The target is a polymorphic toxin type 50 domain-containing protein from Enterococcus, possibly just one domain of it. Its binding site spans helices, strands and loops and is rich in lysine and arginine.

Target sequence: MKDFRYDNKYDNIRSKINAEKFNRHIRGTKEYEAYLARGTRTGQAPSYLTISAKKAQQLISENVKDFNIAKQRIDFGSNIGYYVDQKTGKTQATTVGVVHVSKTGIHIVPTRPRGG

The binder is a 119-residue nanobody, which starts as: QLQLVESGGGLVQAGGSLRLSCTASGRFEVMGWFRQGPGKEREFVALIDLYDGDTYYADSVKGRFTISRDNAKNTLYLQMNSLKSEDTAVYYCAASFDYDALGDEYDYWGKGTRVTVSS

In silico complex, binder last:
Amino acid sequence: MKDFRYDNKYDNIRSKINAEKFNRHIRGTKEYEAYLARGTRTGQAPSYLTISAKKAQQLISENVKDFNIAKQRIDFGSNIGYYVDQKTGKTQATTVGVVHVSKTGIHIVPTRPRGG
Amino acid sequence: QLQLVESGGGLVQAGGSLRLSCTASGRFEVMGWFRQGPGKEREFVALIDLYDGDTYYADSVKGRFTISRDNAKNTLYLQMNSLKSEDTAVYYCAASFDYDALGDEYDYWGKGTRVTVSS
Repeated sequence: MKDFRYDNKYDNIRSKINAEKFNRHIRGTKEYEAYLARGTRTGQAPSYLTISAKKAQQLISENVKDFNIAKQRIDFGSNIGYYVDQKTGKTQATTVGVVHVSKTGIHIVPTRPRGG
Repeated sequence: QLQLVESGGGLVQAGGSLRLSCTASGRFEVMGWFRQGPGKEREFVALIDLYDGDTYYADSVKGRFTISRDNAKNTLYLQMNSLKSEDTAVYYCAASFDYDALGDEYDYWGKGTRVTVSS
């Protein structure tokens, strides 16, 4: 029988950062520039991270308990980047991100700081 | 004025299938389906990132439900297979301009469409 660790392989994929989605939130990358260039319906730049992929992977490993949760808000306790309010354009440093888990991997997007 | 209109709800036997539709009057960053069962809080079902087409599912529906879109018709679909009595709920289409929005942060909601799964 072929190795039916297929489920384990998918679990590993969900726990690993999707490089394209990560880079979409890293200023200066091709992915970020393409995402920015498409124009948003709001006219605002996307929120962006200021941590490396290695640091982001470490934070995920330390803080995510259940990789079956598609989206969850996590306070990482240290600065991860900047939240850009899509309505106003207000930009704030934040320790808080939304962790997104899909079939193609995991990534973090900065979101509004706790308590504002 | 931005609107979301659901359709496709109804009565279906357990093990059966049903497809829900949601027509949007504008463009969003993310769209999804939520549901509220009798005596329960509203819960996330599925969503689609309208930039790259990637999809996200609640664990309870993975492998049974498929979210998809038709950009030409500005319409979101939820194909529901292998339905169970636990899937009985009012299903809501929801949308946001904020990719990071979680359930309570979605600004645009349909009125809902009822799905009843009989045993």

Numbering is sequential along each chain and follows no antibody scheme. All structures and effects on binding are computed estimates, untested by experiment. Each mutant is made from, and compared with, the parent sequence, meaning the best binder so far.

Binder Tyr51 rests against target Arg24, Tyr35 and Arg38. Does the Y51D mutant lose affinity? Yes, affinity is predicted to fall, and no reliable binding arrangement emerges. An acid might seem suited to the arginines, but aspartate probably cannot replace the ring's broad packing surface.

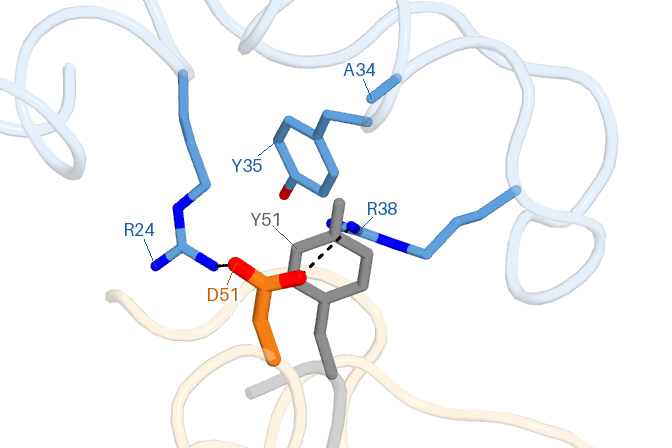
Y51D is shown with the old side chain gray, the new one orange, and target Arg24, Ala34, Tyr35 and Arg38 blue. Each close-up shows one of several predicted models, with close polar atoms joined by dashes; the description keeps to bonds found in a majority of the models.

Binder Tyr99 touches target His100, His107 and Val109, hydrogen bonding to His107 and, through its backbone, to Lys71. Does Y51E+Y99P, which removes both this ring and the previous one, weaken the interaction? Yes, the modeled interaction weakens greatly, leaving the binder's placement uncertain. The pair cannot tell us how much each substitution contributes.

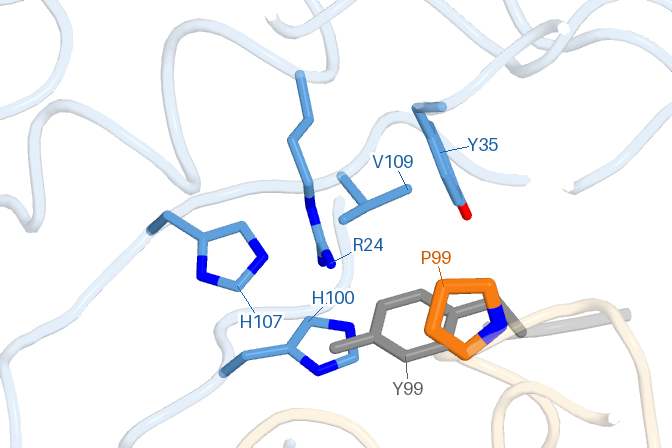
Y99P appears with target Arg24, Tyr35, His100, His107 and Val109.

Binder Asp54 forms a salt bridge with target Lys21 and hydrogen bonds to Ser102 and Thr104. Can you say what D54K does to the interaction? It loosens it sharply in the prediction, with no dependable complex. Reversing the charge probably turns attraction to that lysine into repulsion.

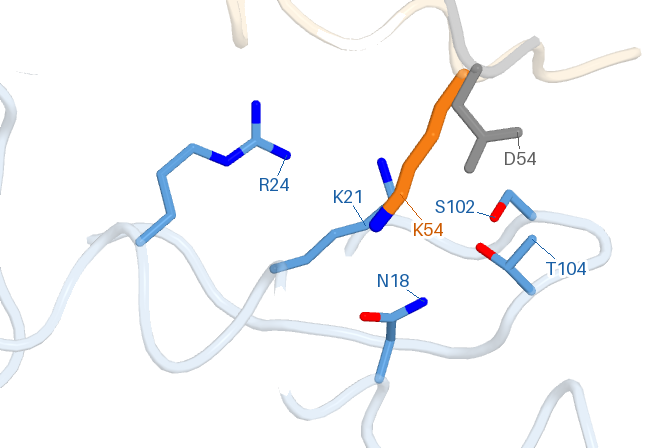
D54K is overlaid on the parent's pose beside target Asn18, Lys21, Arg24, Ser102 and Thr104.

Binder Asp100 lies against target Val98 and Val109. Gain, loss or no change from D100S? A predicted gain, and this becomes the parent sequence. Serine still touches target Val98 and hydrogen bonds to His100, and a neutral group is probably easier to bury beside valine. Elsewhere, binder Arg27 leaves the like-charged target Arg41, and binder Asp98 loses its salt bridge to target Arg112.

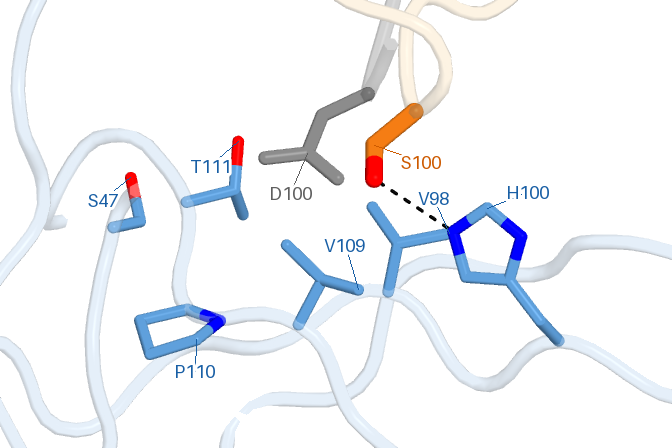
D100S appears with target Ser47, Val98, His100, Val109, Pro110 and Thr111.

Binder Tyr99 still contacts target Lys71, His100, His107 and Val109. What happens to binding in the Y99N mutant? It is expected to stay put, so the parent sequence stands. Asparagine hydrogen bonds to target Tyr35, perhaps offsetting the lost contacts, while binder Ser100 switches its bond from target His100 to Thr111.

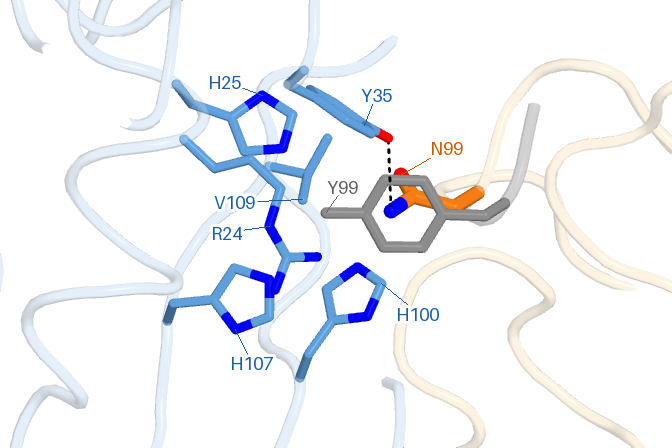
Y99N appears with target Arg24, His25, Tyr35, His100, His107 and Val109.

Return to binder Tyr51, lying on target Arg24, Tyr35 and Arg38. How would you describe the impact of Y51W on binding? Negative, according to the prediction. Tryptophan keeps those neighbors and adds target Ala34, but binder Glu29 loses its hydrogen bond to target Tyr35. The larger ring may disturb a spot sized for tyrosine.

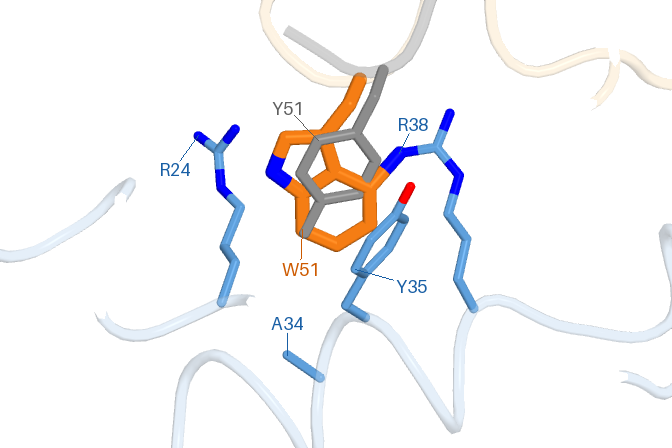
Y51W appears with target Arg24, Ala34, Tyr35 and Arg38.

Binder Asp52 makes salt bridges with target Lys21 and Arg24. Does the D52W mutant lose affinity? No, predicted affinity is preserved, though a tie is not carried forward. Tryptophan lies along target Glu20, Lys21 and Arg24. Among other rearrangements, binder Glu29 takes over the bridge to that arginine, which may compensate.

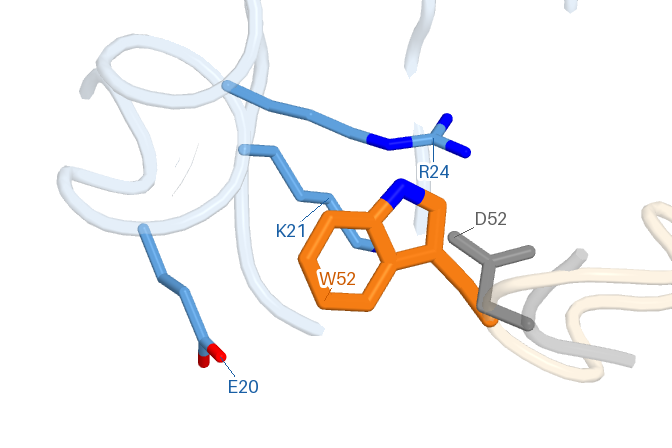
D52W appears with target Glu20, Lys21 and Arg24.

Binder Glu105 pairs its charge with target Arg73 and Arg112. Does E105S weaken the interaction? No, the modeled interaction is essentially unaffected, although serine makes no lasting contact. Those salt bridges may barely repay the cost of drawing charged groups out of water.

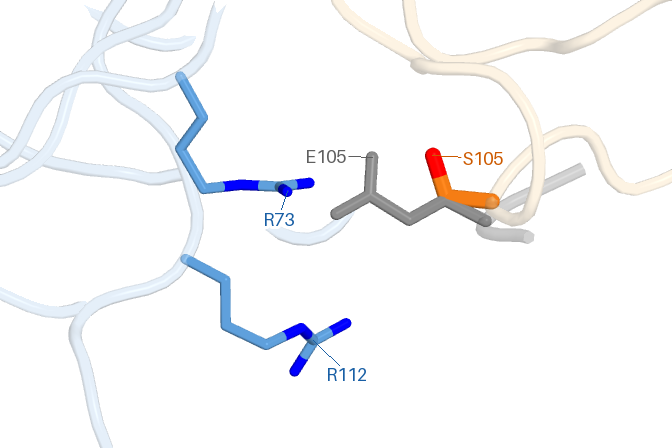
E105S appears with target Arg73 and Arg112.

Binder Tyr56 touches target Tyr6, Ala70 and Lys71, while binder Tyr99 reaches target His100, His107 and Val109. What does Y56N+Y99Q do to the interaction? Nothing notable; it is predicted to hold. Asparagine retains only target Ala70, while glutamine hydrogen bonds to target His25 and Tyr35 and keeps the backbone bond to Lys71. New polar contacts may balance lost packing.

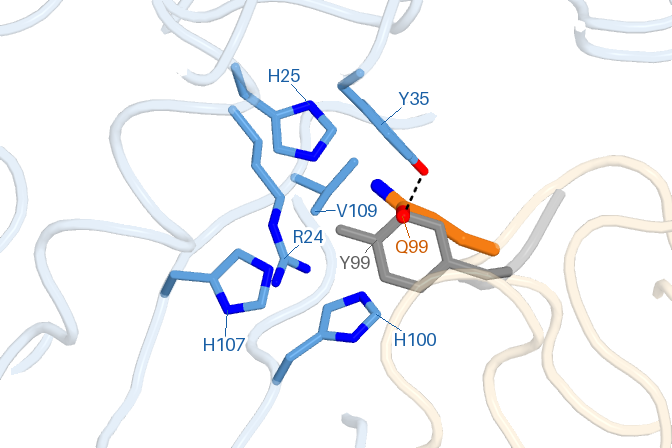
Y99Q appears with target Arg24, His25, Tyr35, His100, His107 and Val109.

Binder Phe97 leans on target loop residues Arg41 and Thr42. Gain, loss or no change from F97S? No real change is predicted. Serine only grazes target Thr42 and Gln86, and binder Tyr99 loses its backbone bond. Binder Asp98 settles against target Gln86, possibly making up the difference.

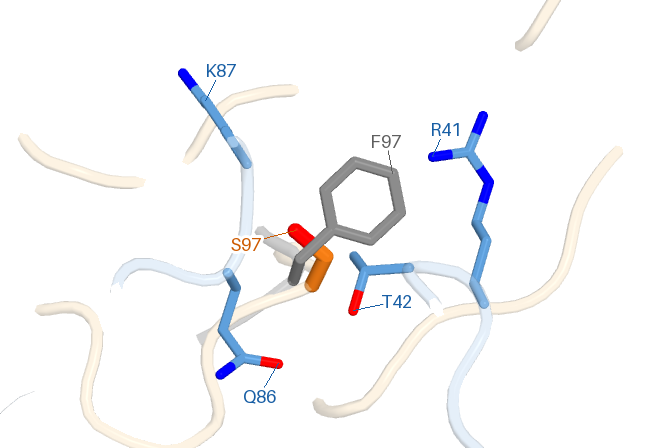
F97S appears with target Arg41, Thr42, Gln86 and Lys87.

In the parent sequence, binder Asp98 just brushes target Tyr83 and Gln86. What happens to binding in the D98G mutant? It is predicted to drop steeply, with no convincing docked arrangement. Such faint contacts do not explain this, but flexible glycine may unsettle the binder's long third binding loop.

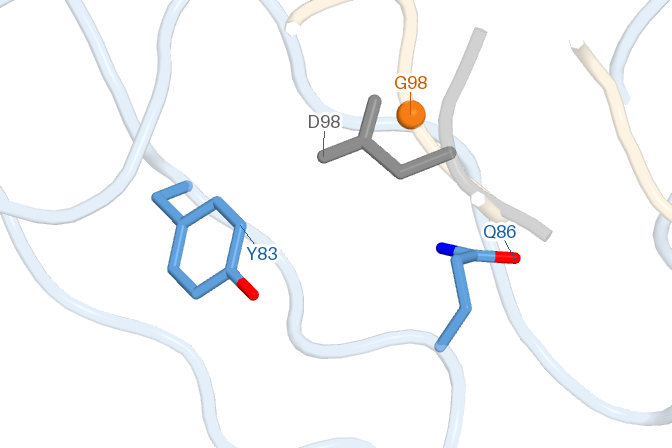
D98G appears with target Tyr83 and Gln86.

Binder Glu29 hydrogen bonds to Tyr35 on a target helix. How would you describe the impact of E29I? Negative, the modeling suggests. Isoleucine finds no stable partner, and losing the polar contact probably outweighs new packing by binder Arg27 and Leu102.

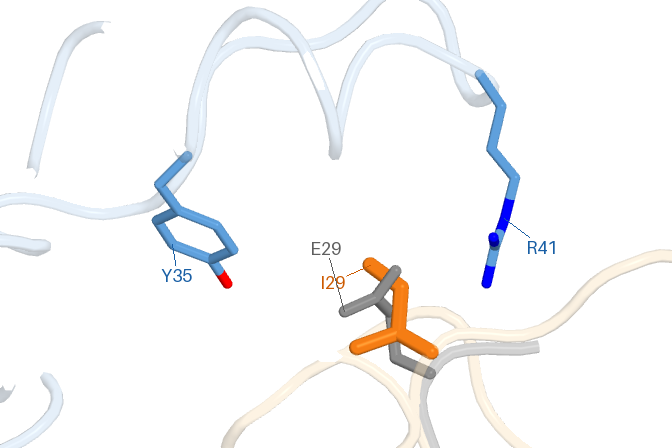
E29I appears with target Tyr35 and Arg41.

Binder Leu102 sits against Lys71 on a target strand. Does the L102F mutant lose affinity? No, computed affinity is preserved. The ring spreads across target Lys71, Gln72 and Arg73, but other binder residues both gain and lose contacts, so the effects may cancel.

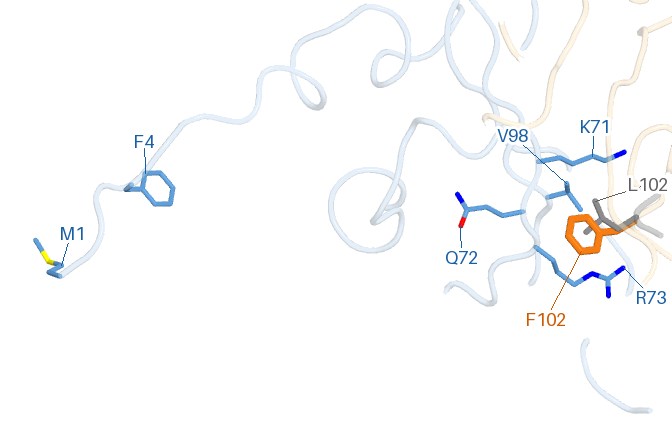
L102F appears with target Met1, Phe4, Lys71, Gln72, Arg73 and Val98.

Consider binder Tyr56 again, beside target Tyr6, Ala70 and Lys71. Does Y56I weaken the interaction? No, the modeled interaction tightens, and Y56I joins D100S in the parent sequence. Isoleucine keeps the same neighbors, and binder Tyr99 gains packing against target Tyr35. A compact hydrophobic side chain may let the surfaces seat better.

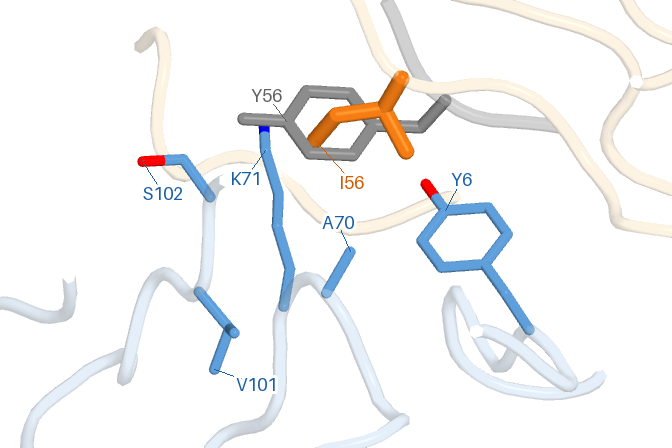
Y56I appears with target Tyr6, Ala70, Lys71, Val101 and Ser102.

Binder Asp107 touches target Lys87 and forms a salt bridge with it. Can you say what D107N does? Nothing notable; the predicted interaction holds, and the parent sequence stays. Asparagine keeps the packing without the bridge, suggesting that charge matters little here.

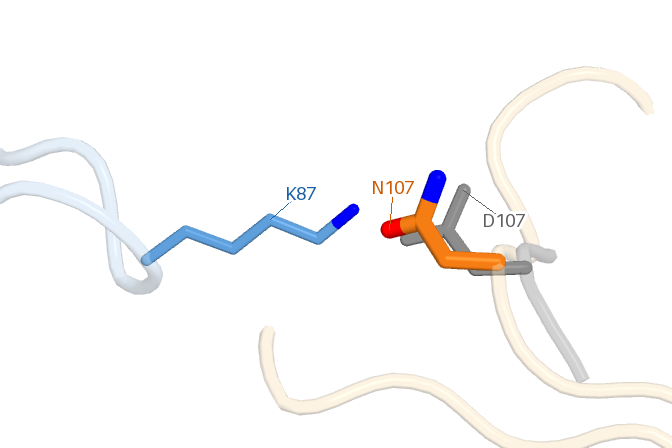
D107N appears with target Lys87.

Binder Glu105 still bridges target Arg73 and Arg112. Gain, loss or no change from E105W? A predicted loss. Tryptophan contacts target Met1, Arg73, Thr111 and Arg112, while binder Tyr99 loses its hydrogen bond to target His107. Since serine is tolerated here, bulk is a likelier cause than the missing charge.

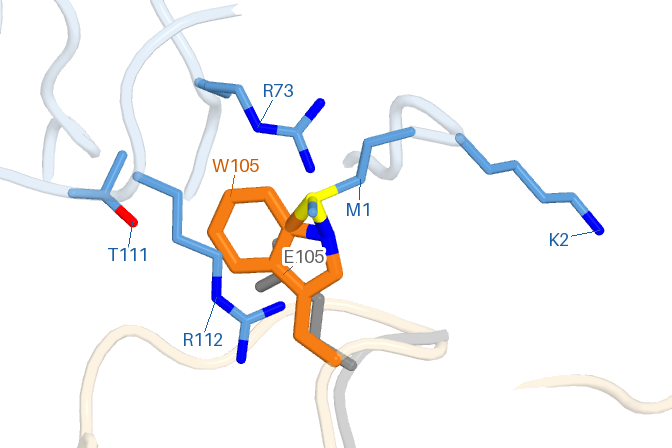
E105W appears with target Met1, Lys2, Arg73, Thr111 and Arg112.

Binder Tyr99 now nestles among target His25, Tyr35, His100 and Val109, hydrogen bonding to His25 and His107. What happens to binding in the Y99F mutant? It is expected to go down. Phenylalanine keeps the packing and backbone bond but loses the bonds to the histidines. Given the tolerated asparagine and glutamine, a side chain entering this pocket seems to need a hydrogen-bonding group.

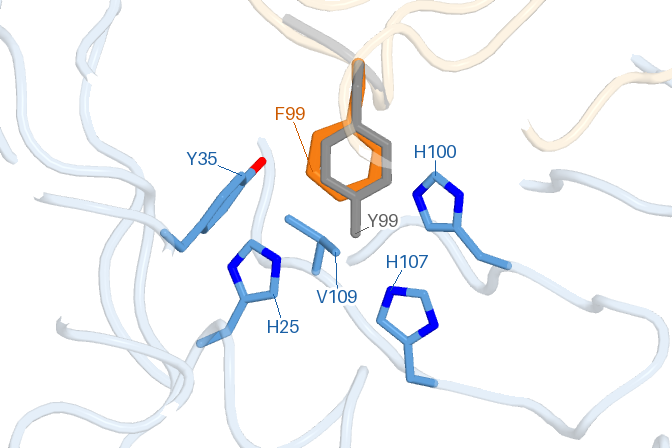
Y99F appears with target His25, Tyr35, His100, His107 and Val109.

With binder Tyr99 in that pocket and binder Asp107 paired with target Lys87, how would you describe the impact of Y99P+D107N? Positive, by prediction, and both enter the parent sequence. Proline keeps only the backbone bond to target Lys71, asparagine rests on target Lys87, and the binder shifts, bringing its Glu29 against target Arg38.

D107N alone changes little, which points to proline or the combination. Proline may stiffen the loop while staying clear of the polar pocket. The poor result for Y51E+Y99P may therefore reflect Y51E, although the parent sequence differs there.

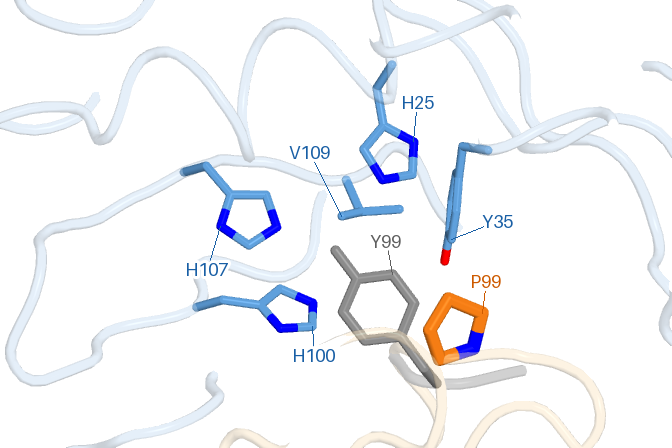
Y99P appears with target His25, Tyr35, His100, His107 and Val109.

Binder Asp52 bridges target Lys21 and Arg24, and binder Tyr108 touches target Lys87. Does the D52Y+Y108W mutant lose affinity? Yes, a large loss is predicted. Tyrosine keeps its neighbors without the salt bridges, and tryptophan scarcely reaches target Lys87. Binder Leu2 and Glu29 also lose packing on the target loop from Arg38 to Arg41. That may explain the drop, but neither substitution can be singled out, especially as D52W is tolerated earlier.

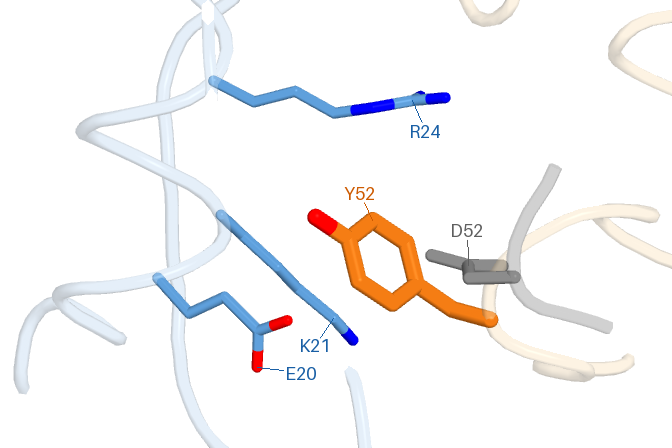
D52Y appears with target Glu20, Lys21 and Arg24.

The best design overall carries Y56I+Y99P+D100S+D107N. It ranks far above the start in predicted binding, and its interface is modeled with confidence.

Final sequence: QLQLVESGGGLVQAGGSLRLSCTASGRFEVMGWFRQGPGKEREFVALIDLYDGDTIYADSVKGRFTISRDNAKNTLYLQMNSLKSEDTAVYYCAASFDPSALGDEYNYWGKGTRVTVSS

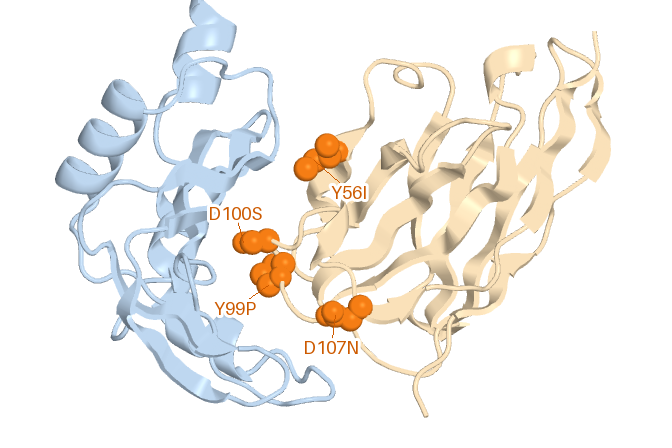
The final complex shows the target in pale blue and the binder in pale orange, with side chains that differ from the start as orange spheres.

Against the target's basic helical patch and adjoining loop, the predictions favor a tyrosine flanked by acids. Binder Tyr51 lies on target Arg24, Tyr35 and Arg38, while binder Glu29, Asp52 and Asp54 supply salt bridges to target Lys21, Arg24 and Arg38. Against the strands, they favor a compact hydrophobic residue at binder position 56 and a small, neutral, polar one at 100. Position 99 does best with proline, alongside Asn107, and otherwise with a side chain that can hydrogen bond. Binder Asp98 is worth keeping despite its sparse contacts.

Binder positions 97, 102 and 107 look more forgiving, and the charges at 52 and 105 can each be spared in some mutants. The predictions disfavor a positive charge at 54, aspartate or tryptophan at 51, isoleucine at 29, glycine at 98, a ring without its hydroxyl at 99, bulk at 105, and D52Y+Y108W together.